The target is a DUF4348 domain-containing protein from Chitinophaga.

Target sequence: MKCGLLSLFLCLLLLGGKAQMPDEPALKEFEAFWKKLYTAIIKKDYSAVSQYIEFPLVVKENLADTSVQIIHKEEFSKFFNIYLALPTAETFPNKYELLRARKSLTDDDLALLSDDSATIGDFEFQKIDGEWKLVYLYATDAPSAIF

Starting minibinder sequence: DEAVRRRIKRIAERIRIRIIALHRFIRVLRKRAKRSGRERRERYRERYRQASRKLRRAEILLFEARRSDPERAFRLLDEIERLLDEIDELLEDV

Predicted starting complex, target first:
């Protein structure tokens, strides 16, 4: 009954109403992780920040850009300090001030959160060996040659 | 020598386009999984994790290929295409 399978698939697509959250323990785990990382970033404690990075960090200027850059642990503090100073297209003067303004996860952040993946602003996270890590940074406004 | 470098650039650009498409596809699949029942989410979770790890590795290898002599670049590009084919297989019936 091929028609039944296709109809069922289409019905499932149409039933996609509210986004479902990860289960409560997974959400709490990610929120605890984000709070620690956020705090380290705001303090500019780059040694602490680096503990949450899956090295080498892959930096992408945008999805269509050829300038994927690889940041190793030894380069991270210098790279991230430069990143935080980059201008934004929004009302905030730089990435640091933009991050300072978003202490809590937004509804858009929660919509992208799963048991093993999350995206918050320029940051993409994955759960690796049971631990949340930053795996991608999207630095669309940065010249790749500086890094 | 110039022709070889142009060929490497063409292959790398094709790979980059596949990588971008797979990033978007995996994001769509994860969003759909959130709306699915628990059984379906759990059934495919490991596939999404493996696909994501392979995709990240492919990006790292692409960076290395662009910094390599032609012989090494071709070997890395071949490995990348194998990784992308494996991702396609992981996601084939999701």
């Amino acid at each position: 009954m091929k028609c039944g399978l296709l109809s069922l698939f289409l019905c499932l697509l149409l039933l996609g109403g509210k986004a479902q959250m990860p289960d409560e323990p997974a959400l709490k785990e990610f929120e605890a992780f984000w709070k620690k990382l956020y705090t380290a970033i705001i303090k500019k404690d780059y040694s602490a920040v680096s503990q949450y990075i899956e090295f080498p960090l892959v930096v992408k200027e945008n999805l269509a850009d050829t300038s994927v850059q690889i940041i190793h642990k030894e380069e991270f503090s210098k790279f991230f300090n430069i990143y935080l100073a980059l201008p934004t297209a929004e009302t905030f003067p730089n990435k640091y001030e933009l991050l300072r303004a978003r202490k809590s996860l937004t509804d858009d952040d929660l919509a992208l959160l799963s048991d093993d993946s999350a995206t918050i602003g320029d940051f993409e996270f994955q759960k690796i060996d049971g631990e949340w890590k930053l795996v991608y940074l999207y630095a669309t406004d940065a010249p790749s040659a500086i890094f | 020598d110039e022709a070889v470098r142009r060929r490497i650039k063409r292959i790398a650009e094709r790979i980059r386009i596949r990588i971008i498409a797979l990033h978007r596809f995996i994001r769509v699949l994860r969003k759909r999984a959130k709306r699915s029942g628990r059984e379906r989410r759990e059934r495919y979770r490991e596939r999404y994790r493996q696909a994501s790890r392979k995709l990240r590795r492919a990006e790292i290898l692409l960076f290395e290929a662009r910094r390599s002599d032609p012989e090494r670049a071709f070997r890395l590009l071949d490995e990348i295409e194998r990784l992308l084919d494996e991702i396609d297989e992981l996601l084939e019936d999701v």

However plausible they look, the structures and binding effects described here are all computed, and none has been measured.

What does p.Arg49Ser do in the binder's second helix?

Result: Computed binding goes up, and this variant becomes the current lead. Arg49 lay against the target's Asp116 and formed a salt bridge with it, whereas serine only grazes Asp116 and Lys127. The binder's Ile20 also loses touch with the target's Leu63. These losses do not explain the gain, but they show that a modelled salt bridge can be dispensable.

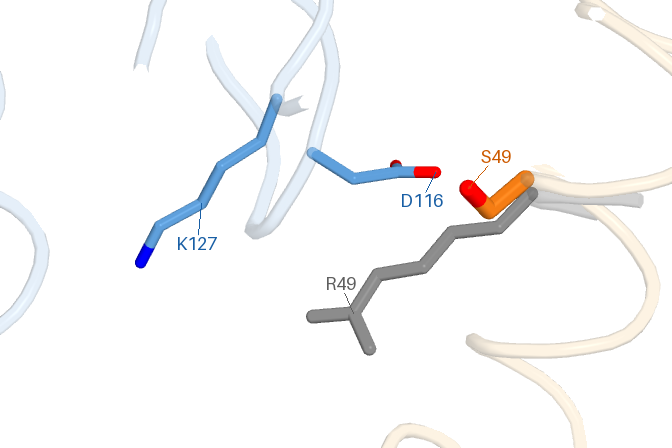
p.Arg49Ser beside the target's Asp116 and Lys127, with the old side chain in gray, the new one in orange and target residues in blue. Only one of the repeated predictions is pictured each time, with dashes for its possible hydrogen bonds; some don't hold up in repeat predictions, and the text doesn't count them.

How does the design respond to p.Lys34Tyr with p.Arg41Lys?

Result: The pair underperforms in silico and is dropped. Lys34, in the first helix, donated hydrogen bonds to the target backbone at Leu110, Ala111 and Leu113, while tyrosine merely rests on Ala111. Lys41 keeps a positive charge but loses arginine's salt bridge to the target's Asp23. The binder shifts, and its Arg27 separates from the target's Glu124. Either substitution could be responsible.

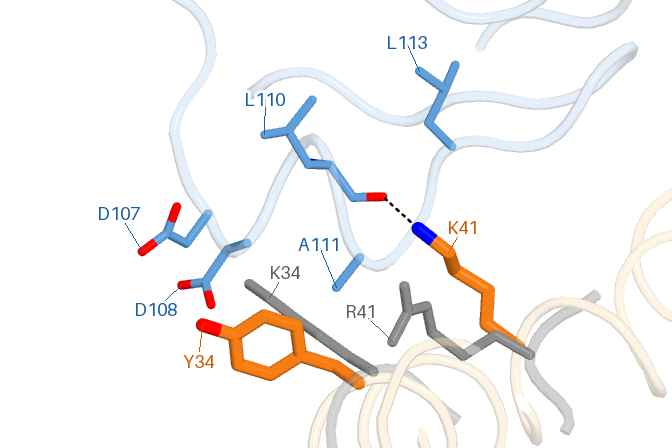
p.Lys34Tyr and p.Arg41Lys, with the old binder laid onto the new pose and the target's Asp107, Asp108, Leu110, Ala111 and Leu113 drawn.

What follows from p.Arg41Trp, p.Ser52Glu and p.Glu59Lys, all in the second helix?

Result: The variant is far less likely to bind, by the model, which cannot place it with confidence. The current lead stays. Glu59 paired with the target's Lys60 and hydrogen bonded to its Tyr136, so lysine here would set like charges together. Tryptophan also removes the charge that engaged the target's Asp23, and glutamate enlarges a serine that skimmed its Gln126. The three effects cannot be separated.

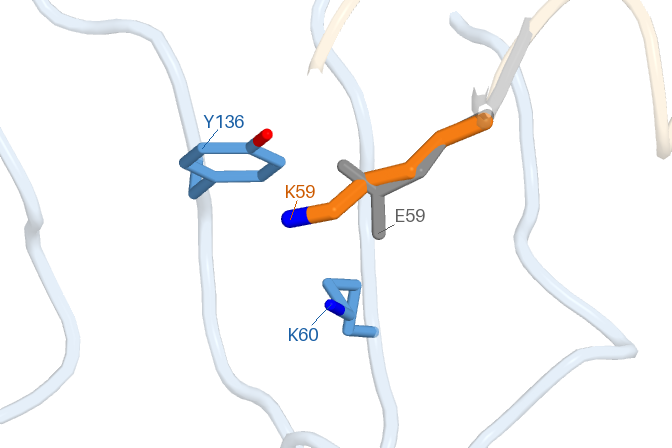
p.Glu59Lys near the target's Lys60 and Tyr136, with the variant laid onto the earlier design's pose.

How do p.Ser36Tyr, p.Arg45Asn and p.Arg56Trp fare together?

Result: They make a poorer predicted binder and are not kept. Arg56 hydrogen bonded to the target backbone at Glu54 and Pro56, whereas tryptophan only packs against Glu54 and Val58. Asn45 moves from the target's Asp115 to Ala111 and Leu112, and loop position 36 makes no lasting contact with either side chain. The shifted pose adds contacts but breaks the salt bridges of the binder's Arg27 and Arg30, apparently a poor exchange.

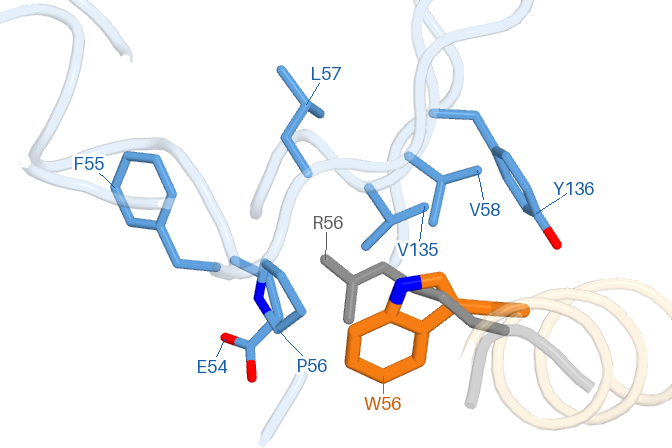
p.Arg56Trp beside the target's Glu54 to Val58, Val135 and Tyr136.

What happens with p.Arg27Asn and p.Ile60Glu?

Result: Computed binding falls steeply, no reliable pose emerges, and both are discarded. Arg27 lay along the target's Leu63 and paired with Glu124, a job for which asparagine is short and uncharged. Ile60 covered the target's Pro56 and Val58, a nonpolar patch where a carboxylate would probably be costly to bury.

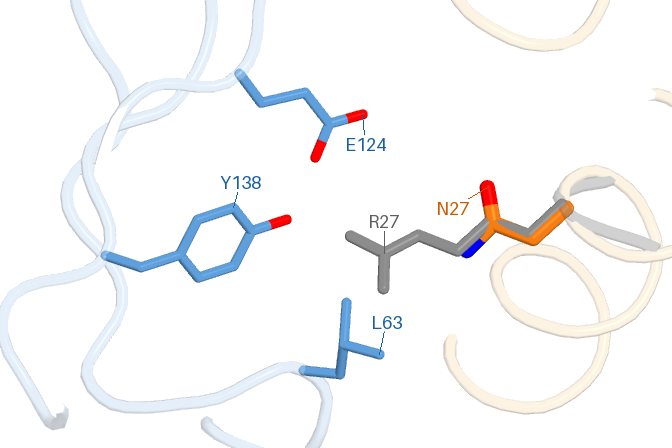
p.Arg27Asn near the target's Leu63, Glu124 and Tyr138, with the variant laid onto the earlier design's pose.

What about p.Ser52Trp alone?

Result: This is expected to be a much weaker binder, so serine stays. Ser52 only brushed the target's Gln126, yet with tryptophan the model finds no convincing arrangement. A lightly touching residue may have little room to grow, which would also fit the earlier variant containing Glu52.

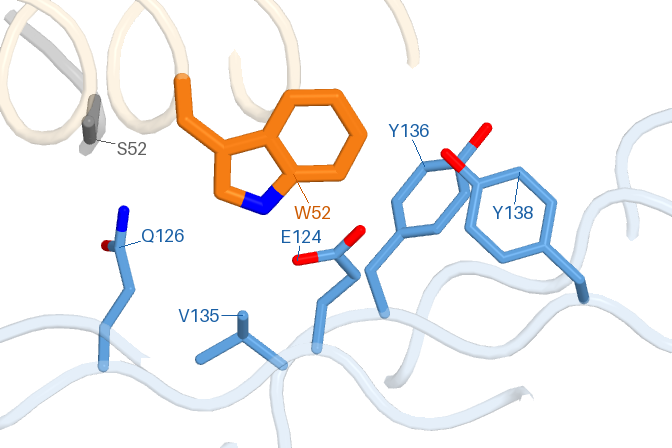
p.Ser52Trp among the target's Glu124, Gln126, Val135, Tyr136 and Tyr138.

Does p.Arg35Ala, at the end of the first helix, make a difference?

Result: It outperforms in silico and becomes the current lead. Arg35 had no persistent partner, and alanine just grazes the target's Lys18. Elsewhere, the binder's Arg56 gains a hydrogen bond to the target backbone at Val135. Alanine suits helices, and removing a positive charge near a target lysine may help, though both explanations are inferences.

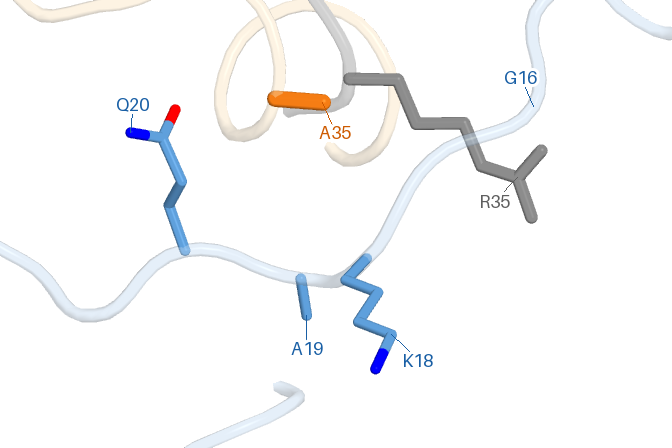
p.Arg35Ala near the target's Gly16, Lys18, Ala19 and Gln20.

What is the effect of p.Arg53Gln plus p.Phe63Tyr?

Result: The model rates this variant more likely to bind, and both substitutions carry forward. Glutamine rests on the target's Ile128 as arginine did, and tyrosine keeps phenylalanine's packing on the target's Val68 and Ile70. With the partners unchanged, the contacts reveal neither the reason nor which substitution matters.

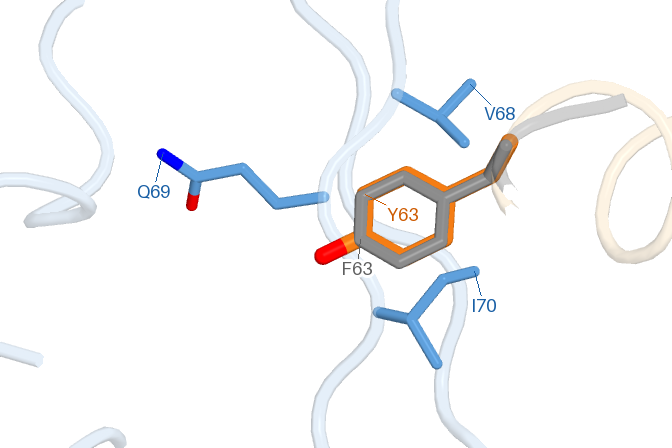
p.Phe63Tyr against the target's Val68, Gln69 and Ile70.

What if p.Ser49Arg and p.Tyr63Phe restore two starting residues?

Result: Computed binding drops sharply, so Ser49 and Tyr63 remain. Arg49 hardly reaches the target's Asp116 and does not rebuild its salt bridge, while Phe63 still packs on the target's Val68 and Ile70 and adds Gln69. The binder's Arg56 loses its Val58 contact and its Val135 hydrogen bond. The outcome agrees with the earlier preference for Ser49, without isolating the contribution of Tyr63.

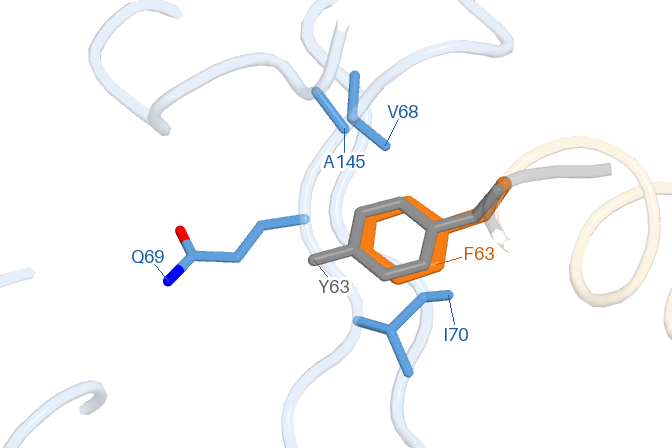
p.Tyr63Phe with the target's Val68, Gln69, Ile70 and Ala145.

Where do p.Ile20Val, p.Lys31Gln and p.Arg45Thr take the design?

Result: The trio gives a better predicted binder and is adopted. On the target, position 20 moves its contact from Ala64 to Asp65, and position 45 from Asp115 to Asp116. Gln31 lightly meets the target's Ala111 and Leu112, where lysine had no stable partner. A few packing contacts disappear elsewhere, so the cause is unclear, though two more positive charges outside salt bridges are gone.

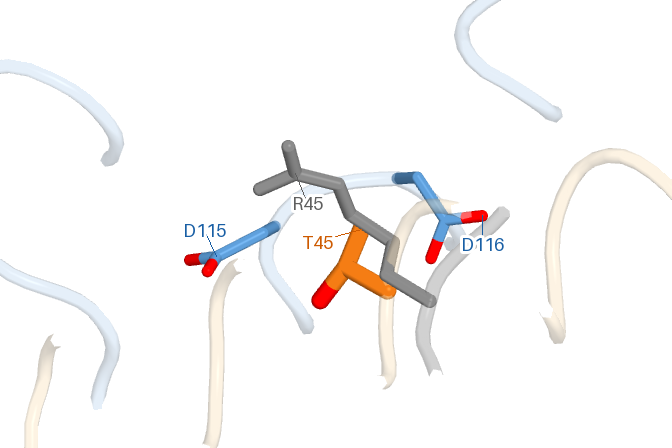
p.Arg45Thr beside the target's Asp115 and Asp116.

How does the first helix take p.Val28Leu and p.Lys34Phe?

Result: The variant underperforms heavily in silico and is set aside. Leu28 gains a contact with the target's Phe9, and Phe34 lies against its Pro22, Ser114 and Asp115. However, phenylalanine cannot replace the hydrogen bonds from Lys34 to the target backbone at Gln20, Ala111 and Leu113. Both aromatics tried here lose such bonds, suggesting that the site favors lysine's amino group, although neither was tried alone.

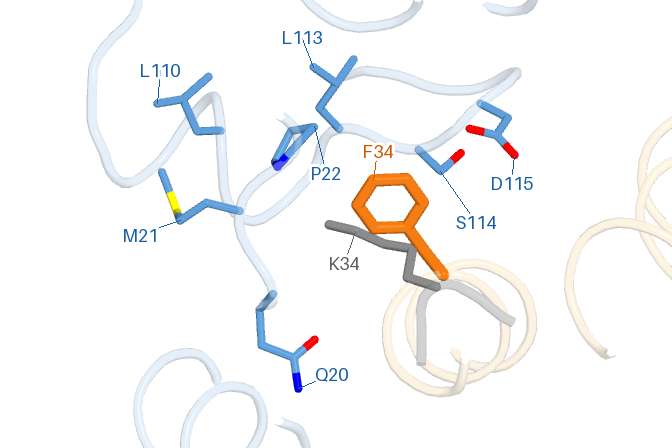
p.Lys34Phe among the target's Gln20 to Pro22, Leu110 and Leu113 to Asp115.

What comes of p.Arg56Ala with p.Tyr63Leu?

Result: Binding is far less likely, by the model, and the pose is uncertain, so neither is kept. Alanine cannot supply arginine's hydrogen bonds to the target backbone or its broad contact with Val135 and Tyr136. Leucine also removes the ring that covered the target's Val68 to Ile70.

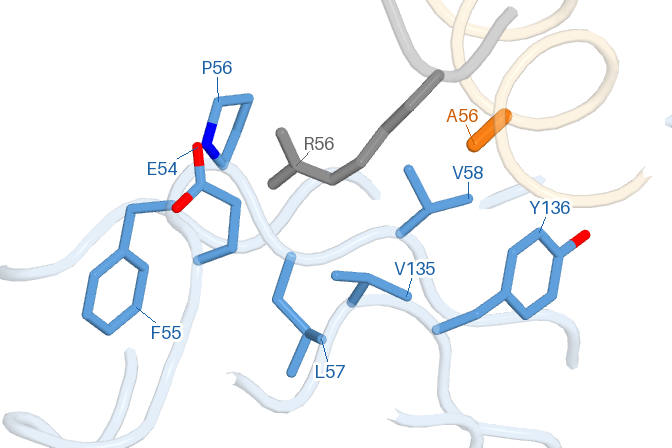
p.Arg56Ala near the target's Glu54 to Val58, Val135 and Tyr136.

And p.Arg56Met by itself?

Result: A much weaker binder is expected, again with no dependable pose, and Arg56 stays. Methionine is long and flexible, but its side chain cannot donate hydrogen bonds to the target backbone at Glu54 and Pro56. This single change suggests that nonpolar packing is insufficient here.

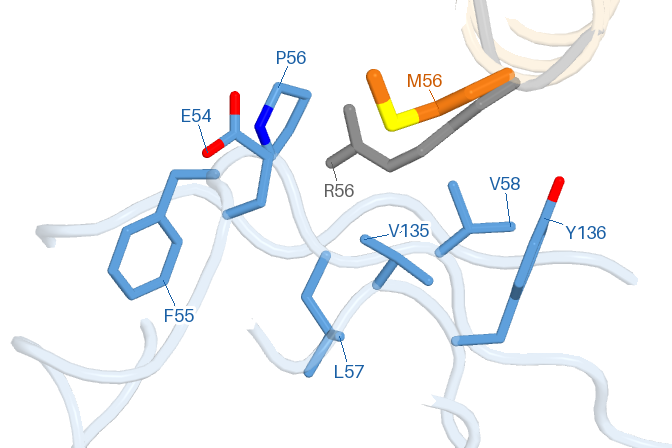
p.Arg56Met near the target's Glu54 to Val58, Val135 and Tyr136, with the variant laid onto the earlier design's pose.

How do p.Arg16Lys and p.Arg41Trp compare with the current lead?

Result: Computed binding goes down a long way, and the lead is unchanged. Lys16 still touches the target's Thr66 but loses arginine's hydrogen bond to the Ala64 backbone. Trp41 packs against the target's Ser114 and Asp115, giving up salt bridges to Asp23 and Asp115. Those acids probably favor arginine, whose flat, charged tip can engage both, though position 16 may share the blame.

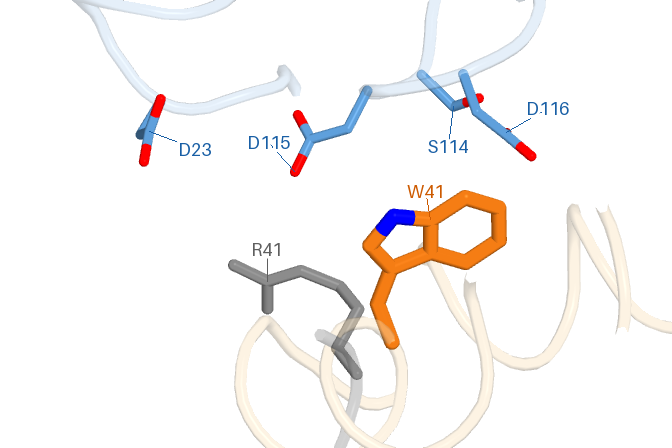
p.Arg41Trp with the target's Asp23, Ser114, Asp115 and Asp116.

What do p.Arg27Asn, p.Val28Arg and p.Arg30Tyr do in combination?

Result: They yield a far poorer predicted binder that cannot be confidently positioned, and all are dropped. Arg27 and Arg30 paired with the target's Glu124 and Asp116, respectively, and neither replacement is charged. Position 28 had no steady contact, and adding arginine there evidently does not compensate.

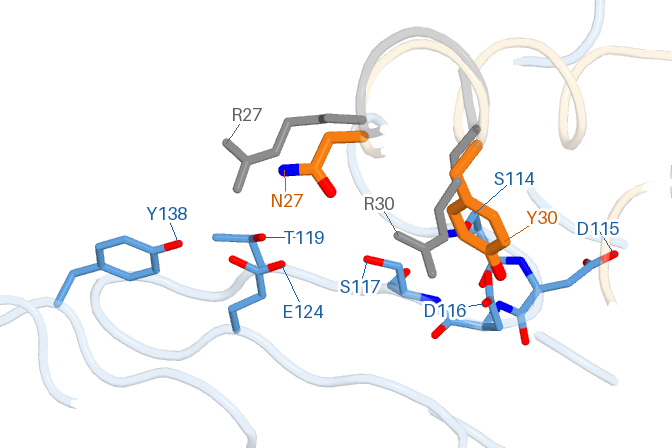
p.Arg30Tyr and p.Arg27Asn near the target's Ser114 to Ser117, Thr119, Glu124 and Tyr138, with the variant laid onto the earlier design's pose.

What changes with p.Arg24Tyr and p.Tyr44Glu?

Result: This variant is expected to be a stronger binder and takes over as the current lead. Arg24 had no regular partner, but tyrosine settles on the target's Leu63, joined by the binder's His23 and Arg27. The binder's Val20 also reaches the target's Ala64. Enclosing a nonpolar leucine is a plausible benefit. Position 44 makes no steady target contact before or after, though an indirect effect remains possible.

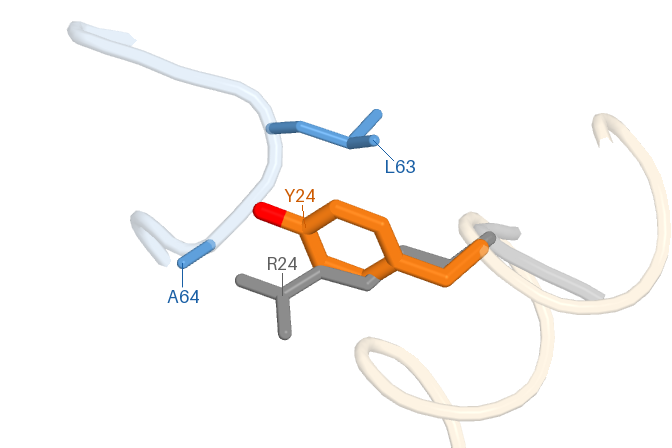
p.Arg24Tyr beside the target's Leu63 and Ala64.

What does p.Arg56His do?

Result: Computed binding is about level, and the current lead keeps Arg56. Histidine retains the hydrogen bond to the target backbone at Pro56 and packs on Val58, Val135 and Tyr136, but lacks arginine's bonds to Glu54 and Val135. Other contacts come and go. Unlike tryptophan, alanine and methionine, it preserves a backbone bond, hinting that a well-placed donor matters more than arginine itself.

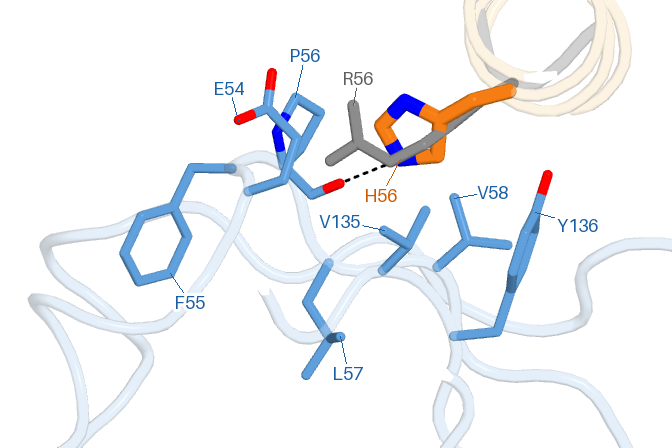
p.Arg56His beside the target's Glu54 to Val58, Val135 and Tyr136.

The best design overall carries p.Ile20Val, p.Arg24Tyr, p.Lys31Gln, p.Arg35Ala, p.Tyr44Glu, p.Arg45Thr, p.Arg49Ser, p.Arg53Gln and p.Phe63Tyr. It far outperforms the starting design in silico, with a confidently modelled interface.

Its sequence: DEAVRRRIKRIAERIRIRIVALHYFIRVLRQRAKASGRERRERETERYSQASQKLRRAEILLYEARRSDPERAFRLLDEIERLLDEIDELLEDV

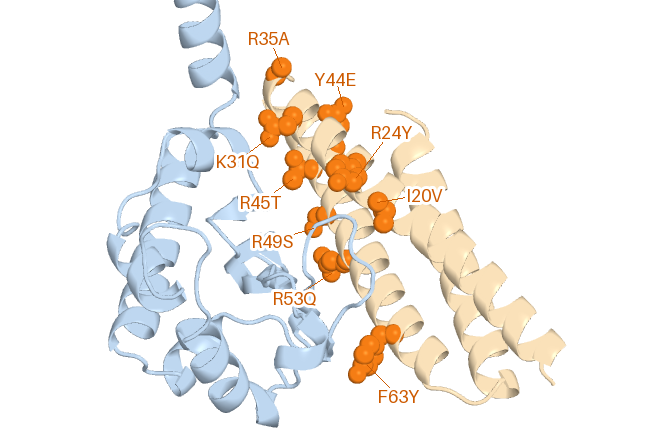
The whole final complex, with the target in pale blue, the binder in pale orange and side chains that differ from the start as orange spheres.

The predictions favor a binder that reaches this target's exposed backbone with hydrogen bond donors: arginine or histidine at binder position 56, and lysine at 34. They also favor matched charges, with the binder's Arg27 facing Glu124, Arg30 facing Asp116, Arg41 between Asp23 and Asp115, and Glu59 facing Lys60. Nonpolar patches appear to suit the binder's Tyr24 on Leu63, Ile60 on Pro56 and Val58, and Tyr63 on Val68 and Ile70. Much of this evidence comes from combined substitutions, so individual contributions remain uncertain.

Elsewhere, the model leans toward less positive charge: every adopted variant removes an arginine, and the changes to Ser49 and Ala35 each raise computed binding alone. The predictions argue against bulk at binder position 52, against a charge at 60 or a reversed one at 59, and against trading the polar anchors at 34, 41 and 56 for hydrophobic packing.